# Fitting a minibinder to a four helix bundle protein

A phenylalanine sits on a helical face of the target, a four helix bundle protein from a Flavobacteriales bacterium. Its ring offers an 86-residue minibinder a hydrophobic foothold among largely polar and charged neighbours.

Target sequence: MPLHFDNVRKAVHAMLNDVVEQGFKHSLEFPNDSESAHKIIENANTSLTDIINFARKDNLMHNADVKQEAFRHTIKQAEKTSLKLLSEIQQMRRHQIMTKHKLKKSDLVTK

Starting binder: DEKVIVAINYLEGAIRQAGKLINVDKEYFEKAMEVIEKLIPELKEAVKKSPTAKENFEFVMNIAIETGGEDTRKIAEEVKRRVLGN

Computed backbone of the complex, before any changes:
């Protein structure tokens, strides 16, 4: 199936928007860590903008096979970027959960 | 402007979370709606000033409407109406 620029734009947006949504969710659940979430959201938005702009330039290519390969590479790049950033959010979440668990343990003095 | 595009994408994240929380967690739903309500007037001014901001806003809202569940879609449609308002 041939990829068109509109398909690439929508796919890249969806992948990076998953990061934005998870970052927003993190900021709701852990308001004291909202700055970390906002940094990841900014990274996702910068990556989204850059990737779409490169795809827009690739769309000007005359050779259909070269353009198709460039679009496939762009999709993979967005996927890799989104998975990396999602992993970073999950690490932040695990850290926040562990911090809360550690504090609850110190509050429980049972002996 | 890059700040406007960041705000548009953040708004989408808030809308999708609000749609998922509306029947699940009232406190977090209201927090997501507070963010949405704060961004609407800012983006209303931005789309008036910038055709690029308007195009990006419409693209993002249409994606949320097309791919969202019923509650997300309803919120996205209302936000779209308020930002682009007649």
């Amino acid at each position: 199936m041939p990829l068109h620029f509109d398909n690439v734009r929508k796919a890249v947006h969806a992948m990076l928007n998953d990061v934005v949504e998870q970052g927003f969710k993190h900021s709701l659940e852990f308001p004291n860590d909202s700055e970390s979430a906002h940094k990841i959201i900014e990274n996702a938005n910068t990556s989204l903008t850059d990737i779409i702009n490169f795809a827009r330039k690739d769309n000007l290519m005359h050779n259909a096979d070269v353009k198709q390969e460039a679009f496939r590479h762009t999709i993979k790049q967005a996927e890799k970027t989104s998975l990396k950033l999602l992993s970073e959010i999950q690490q932040m979440r695990r850290h926040q959960i562990m911090t809360k668990h550690k504090l609850k343990k110190s509050d429980l003095v049972t002996k | 402007d890059e700040k406007v595009i960041v705000a548009i994408n953040y708004l989408e994240g808030a809308i999708r979370q609000a749609g998922k929380l509306i029947n699940v967690d009232k406190e977090y739903f209201e927090k997501a709606m507070e963010v949405i309500e704060k961004l609407i007037p800012e983006l209303k001014e931005a789309v008036k000033k910038s055709p690029t901001a308007k195009e990006n806003f419409e693209f993002v809202m249409n994606i949320a409407i097309e791919t969202g569940g019923e509650d997300t879609r309803k919120i996205a449609e209302e936000v779209k109406r308020r930002v682009l308002g007649n």

All structures and outcomes here are computed, and none has been confirmed by experiment.

That phenylalanine is target F24, and binder Y10, A14, Q17, A32 and V35 gather around it. The binder's first helix also reaches polar target residues such as N17, E21 and N45, while its third helix meets target R9, K10 and H13. Each round makes one or more mutations in the template, the best binder so far.

## The first helix and its flanking contacts

How should A14I be categorised: affinity-enhancing, affinity-reducing or affinity-neutral? It is predicted to be strongly affinity-reducing. Binder A14, on the first helix, rests its methyl group against target F24. With isoleucine there, the binder has no reliable placement, which suggests that the space beside the ring is too tight for a branched side chain. The template keeps alanine.

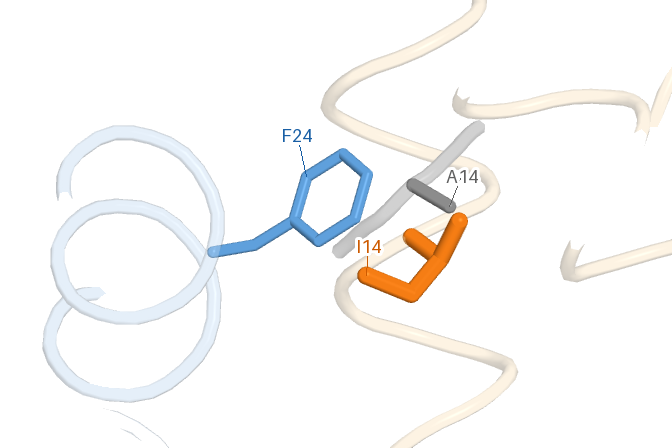
A14I beside target F24, with the old side chain in gray, the new one in orange and the target's residues in blue. Dashes in these pictures mark polar contacts in a single prediction; only those that persist from model to model count as bonds in the text.

Is K20N deleterious to binding? Yes, severely so in the prediction. Binder K20, further along the first helix, forms a salt bridge with target E21. Asparagine is shorter and uncharged, and the variant yields no dependable complex. Loss of the charge pair is a plausible cause, and lysine stays.

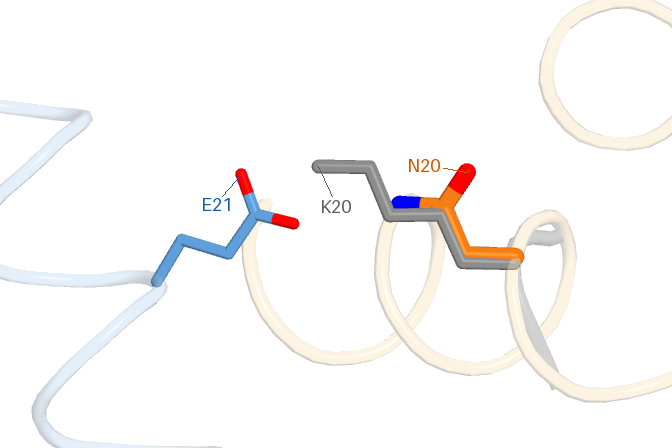
K20N near target E21, with the variant laid onto the template's pose.

Were the binder to carry L21W, how would it fare relative to the template? Likely far worse. Binder L21 only grazes target L28, yet with tryptophan the docking becomes uncertain. So slight a contact does not explain the result, though the large indole may crowd the interface edge or the binder's own helices. The mutation is dropped.

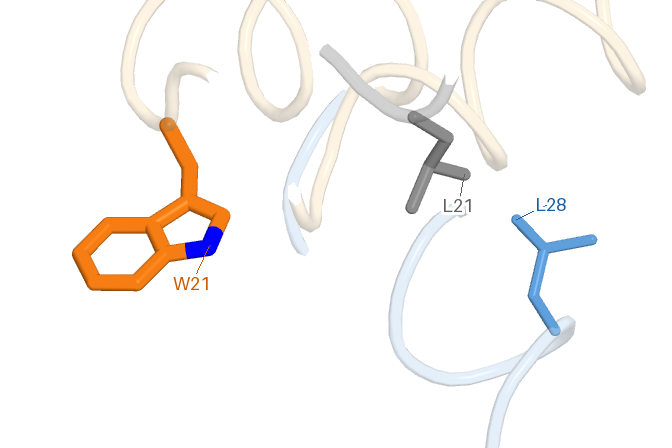
L21W near target L28, with the variant laid onto the template's pose.

Taken together, do N9H, R16G and I63E enhance affinity, reduce it or leave it alone? They greatly reduce predicted affinity. On the first helix, binder N9 hydrogen-bonds to target N45 and binder R16 lies against target E21. On the third, binder I63 touches target K10 and H13. The variant cannot be placed with confidence and is set aside. Glycine may weaken the helix and glutamate removes a hydrophobic surface, but no single mutation can be blamed.

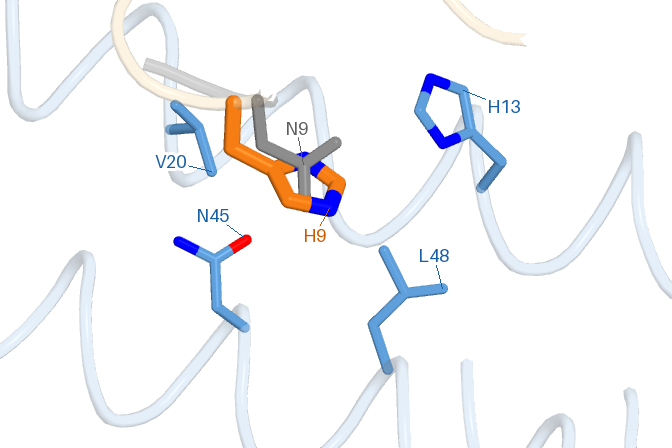
N9H among target H13, V20, N45 and L48, with the variant laid onto the template's pose.

Is F59S deleterious to binding? Yes, the predicted loss is large. Binder F59 spreads its ring across target R9, K10 and H13. Although these residues are polar, their aliphatic stems and imidazole face suit an aromatic partner. Serine is probably too small to cover that surface, and no trustworthy arrangement emerges. The template retains phenylalanine.

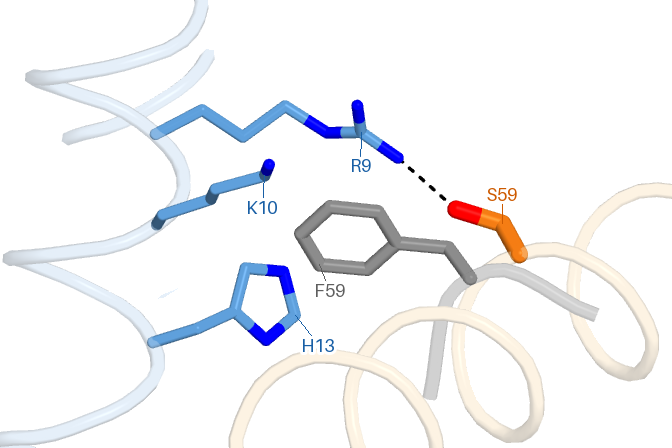
F59S beside target R9, K10 and H13.

How would a binder carrying L21I compare with the template? Likely worse. Isoleucine makes no lasting target contact where leucine brushed target L28. Further away, binder Y10 loses its hydrogen bond and packing with target H38, and binder E12 loses its hydrogen bond to target N17. Branching nearer the backbone may alter how the first helix sits. Leucine remains.

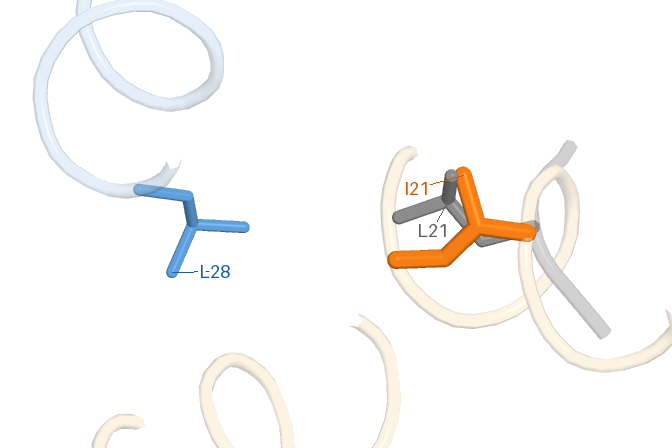
L21I beside target L28.

Is Q17Y best classed as enhancing, reducing or neutral for affinity? It is modelled as affinity-reducing. Binder Q17 hydrogen-bonds to target E21 and lies against target E21, F24 and K25. Tyrosine keeps the F24 and K25 contacts and reaches target L28, as binder K31 now does, but it abandons E21. The added packing apparently fails to repay the lost polar interaction, so glutamine stays.

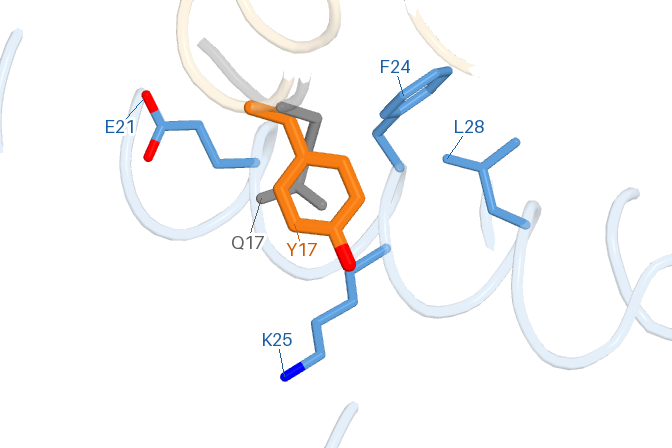
Q17Y among target E21, F24, K25 and L28.

Is K20M deleterious to binding? Yes, it is computed to be highly deleterious. Methionine has much of lysine's length but cannot form the salt bridge to target E21, and the binder finds no convincing position. Together with K20N, this points to positive charge as the useful property here. The template is unchanged.

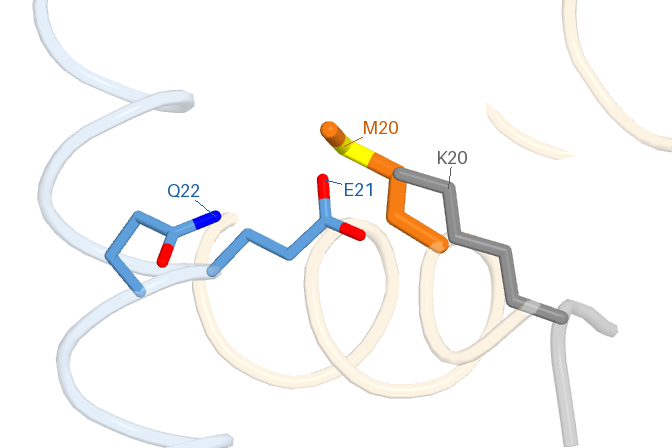
K20M near target E21 and Q22, with the variant laid onto the template's pose.

Were V6L, Y10M and F59R combined, how would the binder fare? Likely far worse than the template. Binder V6 touches target N45, while binder Y10 packs against target F24, H38 and I41 and hydrogen-bonds to H38. Methionine lacks both ring and hydroxyl, and arginine in place of binder F59 could repel target R9 and K10. With the complex unresolved and the mutations made together, these causes cannot be separated. None is kept.

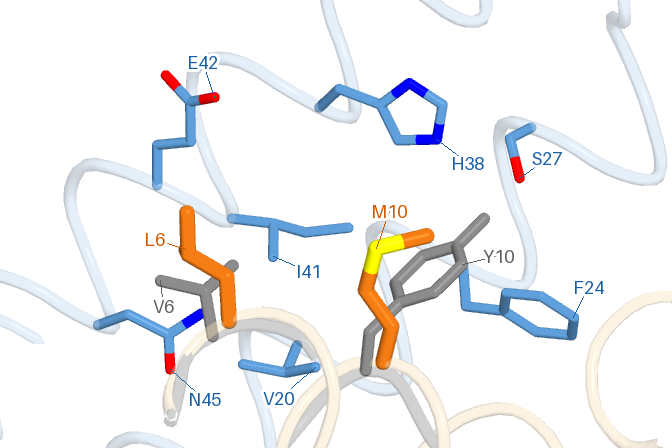
Y10M and V6L among target V20, F24, S27, H38, I41, E42 and N45, with the variant laid onto the template's pose.

## The second helix, facing target F24 and L28

Which category fits A32L: affinity-enhancing, affinity-reducing or affinity-neutral? The prediction is affinity-reducing. Both alanine and leucine touch target F24. New packing appears elsewhere, including binder I5 against target T49 and binder N9 against target L48, but binder N9, E12 and Q17 lose their hydrogen bonds to target N45, N17 and E21, respectively. The extra bulk may nudge these polar partners out of alignment. Alanine stays.

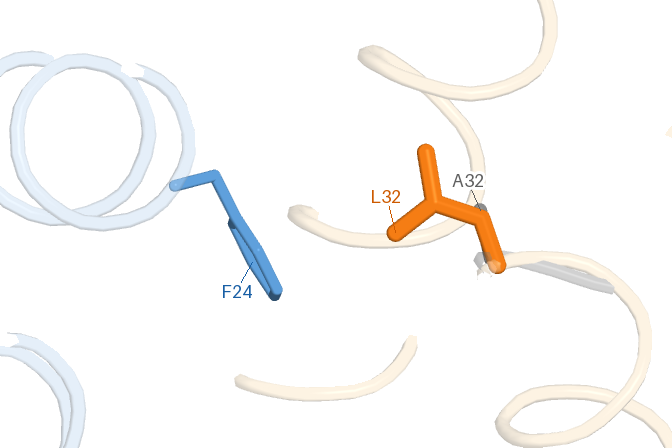
A32L beside target F24, with the old binder laid onto the new pose.

Is V35A deleterious to binding? No, it is predicted to be highly advantageous. Binder position 35 touches target F24 with either side chain, so the contacts do not explain the gain. One possibility is that alanine, being smaller and more comfortable in a helix, lets the second helix settle more easily. The V35A variant becomes the template.

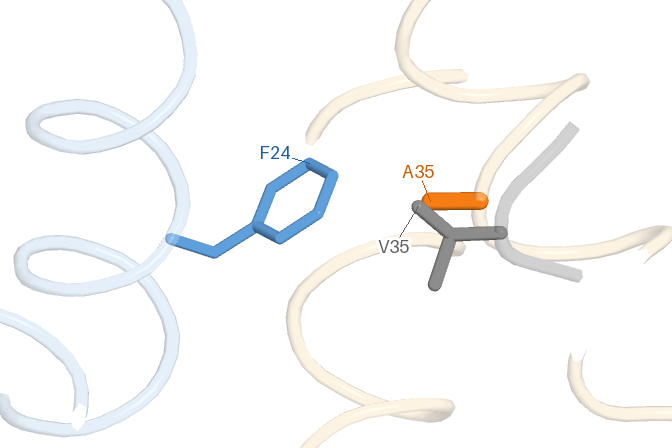
V35A beside target F24.

Were the binder to carry A7K, Y28K and A35V, how would it fare against this template? Likely better, and all three are carried forward. Binder position 7 has no persistent target contact before or after. Binder Y28 touches target L28 and E29, whereas lysine keeps only L28, and the restored valine still meets target F24. Binder N56 gains a hydrogen bond to target R9. Because A35V undoes the previous round, the advance over the starting binder comes from one or both lysines, in unknown shares.

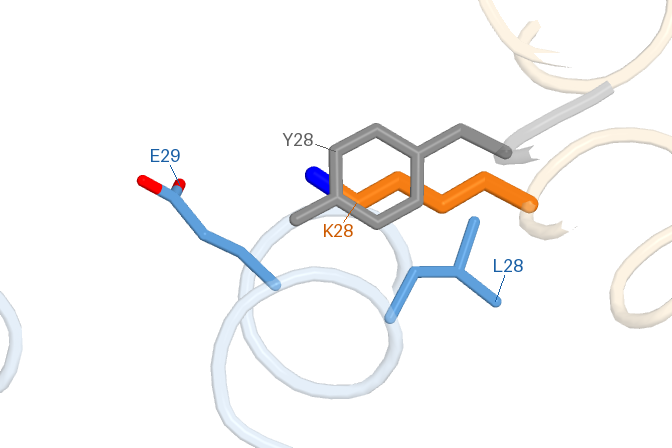
Y28K beside target L28 and E29.

## The rim and centre of the site

How should V6E be categorised: enhancing, reducing or neutral? It is expected to be affinity-enhancing. Near the start of the first helix, glutamate lies against target N45 just as valine did, while binder N9 gains packing and a backbone hydrogen bond with target N17. A polar side chain may suit this rim better, and glutamate also favours helices more than valine does. V6E joins the template.

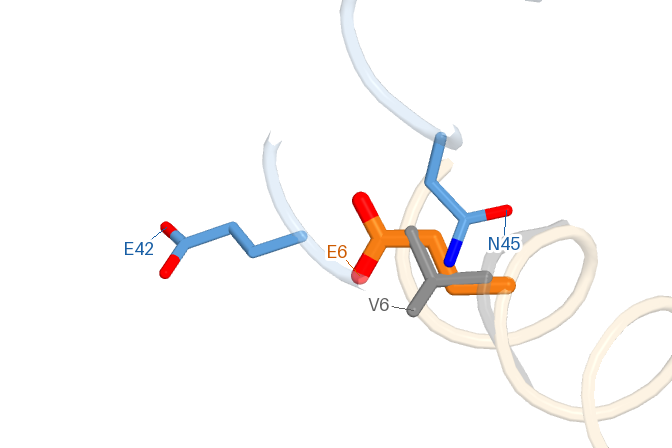
V6E beside target E42 and N45.

Is G13Y deleterious to binding? Yes, and by a wide predicted margin. Binder G13, midway along the first helix, only skims target N17, E21 and F24. Tyrosine presses against F24, but the whole binder shifts. Binder N9 loses its contacts with target N17, binder Y10 loses its hydrogen bond to target H38, and binder E6 ends up near the like-charged target E42. Glycine probably allows the helices to approach closely, and it is retained.

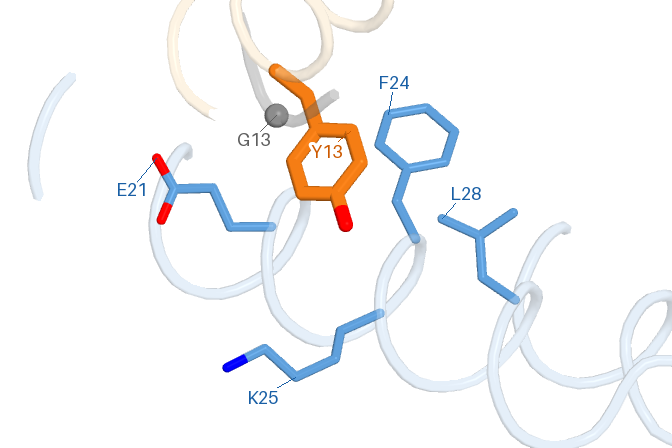
G13Y among target E21, F24, K25 and L28.

With E6D, how would the binder compare with the template? Likely on par. Aspartate keeps the negative charge and the contact with target N45, although binder N9 no longer packs against target N17. The exact length of the acidic side chain seems to matter little. With no clear gain, glutamate stays.

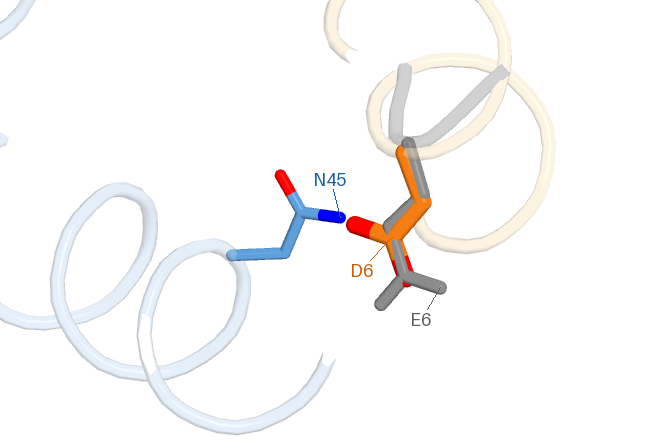
E6D beside target N45.

Is the combination of E2H, R16H and K28Y affinity-enhancing, affinity-reducing or affinity-neutral? It is computed to be strongly affinity-reducing and is not kept. In the current template, binder E2 brushes target T49, binder R16 lies against target E21, and binder K28 now rests on target E29. The variant has no reliable docking. Removing positive charge beside these target glutamates could be responsible, but the round does not isolate any mutation.

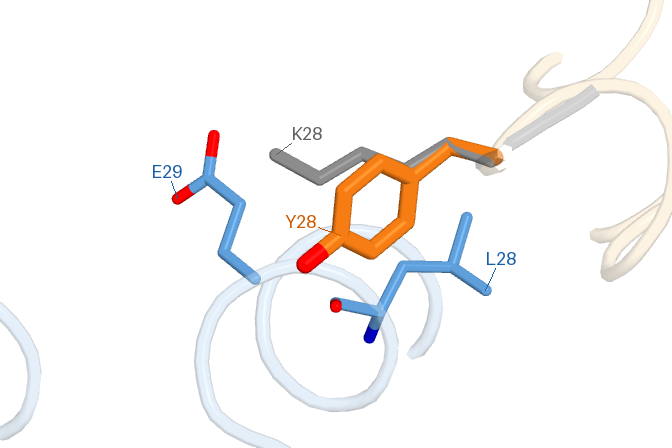
K28Y near target L28 and E29, with the variant laid onto the template's pose.

## The whole interface

The best design overall carries V6E, A7K and Y28K, with valine back at position 35. Its modelled interface is confident, and it is predicted to bind far better than the starting binder.

Final binder: DEKVIEKINYLEGAIRQAGKLINVDKEKFEKAMEVIEKLIPELKEAVKKSPTAKENFEFVMNIAIETGGEDTRKIAEEVKRRVLGN

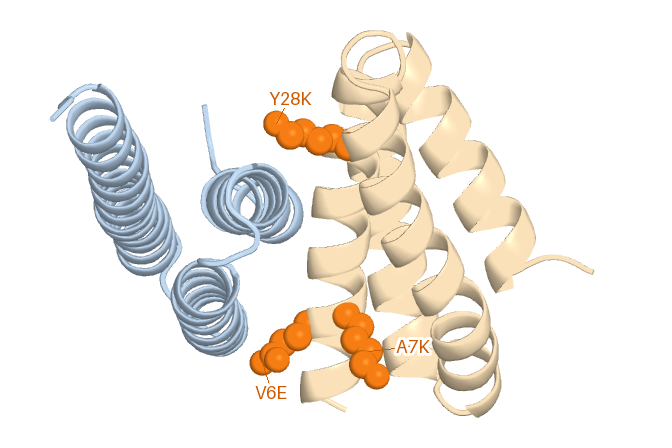
The final complex, with the target in pale blue, the binder in pale orange and the side chains that differ from the start as orange spheres.

The predictions favour a close fit around target F24, with binder Y10 and Q17 supplying both packing and hydrogen bonds, and small residues at binder positions 13, 14 and 32 leaving room for the ring. At position 35, alanine is strongly favoured over valine in the starting background but is untested alongside the new lysines.

Around that centre, they favour a positive side chain at binder position 20 for target E21, an aromatic ring at 59 across target R9, K10 and H13, and either acidic residue at 6 beside target N45. Lysines at 7 and 28 are supported only as a pair. Binder N9 and E12 supply hydrogen bonds in the best model, and binder E55 pairs with target R9.

The predictions argue against adding bulk beside target F24, neutralising binder K20, or exchanging binder L21 for a larger or differently branched residue. They also disfavour extra packing that comes at the cost of the first helix's hydrogen bonds to the target.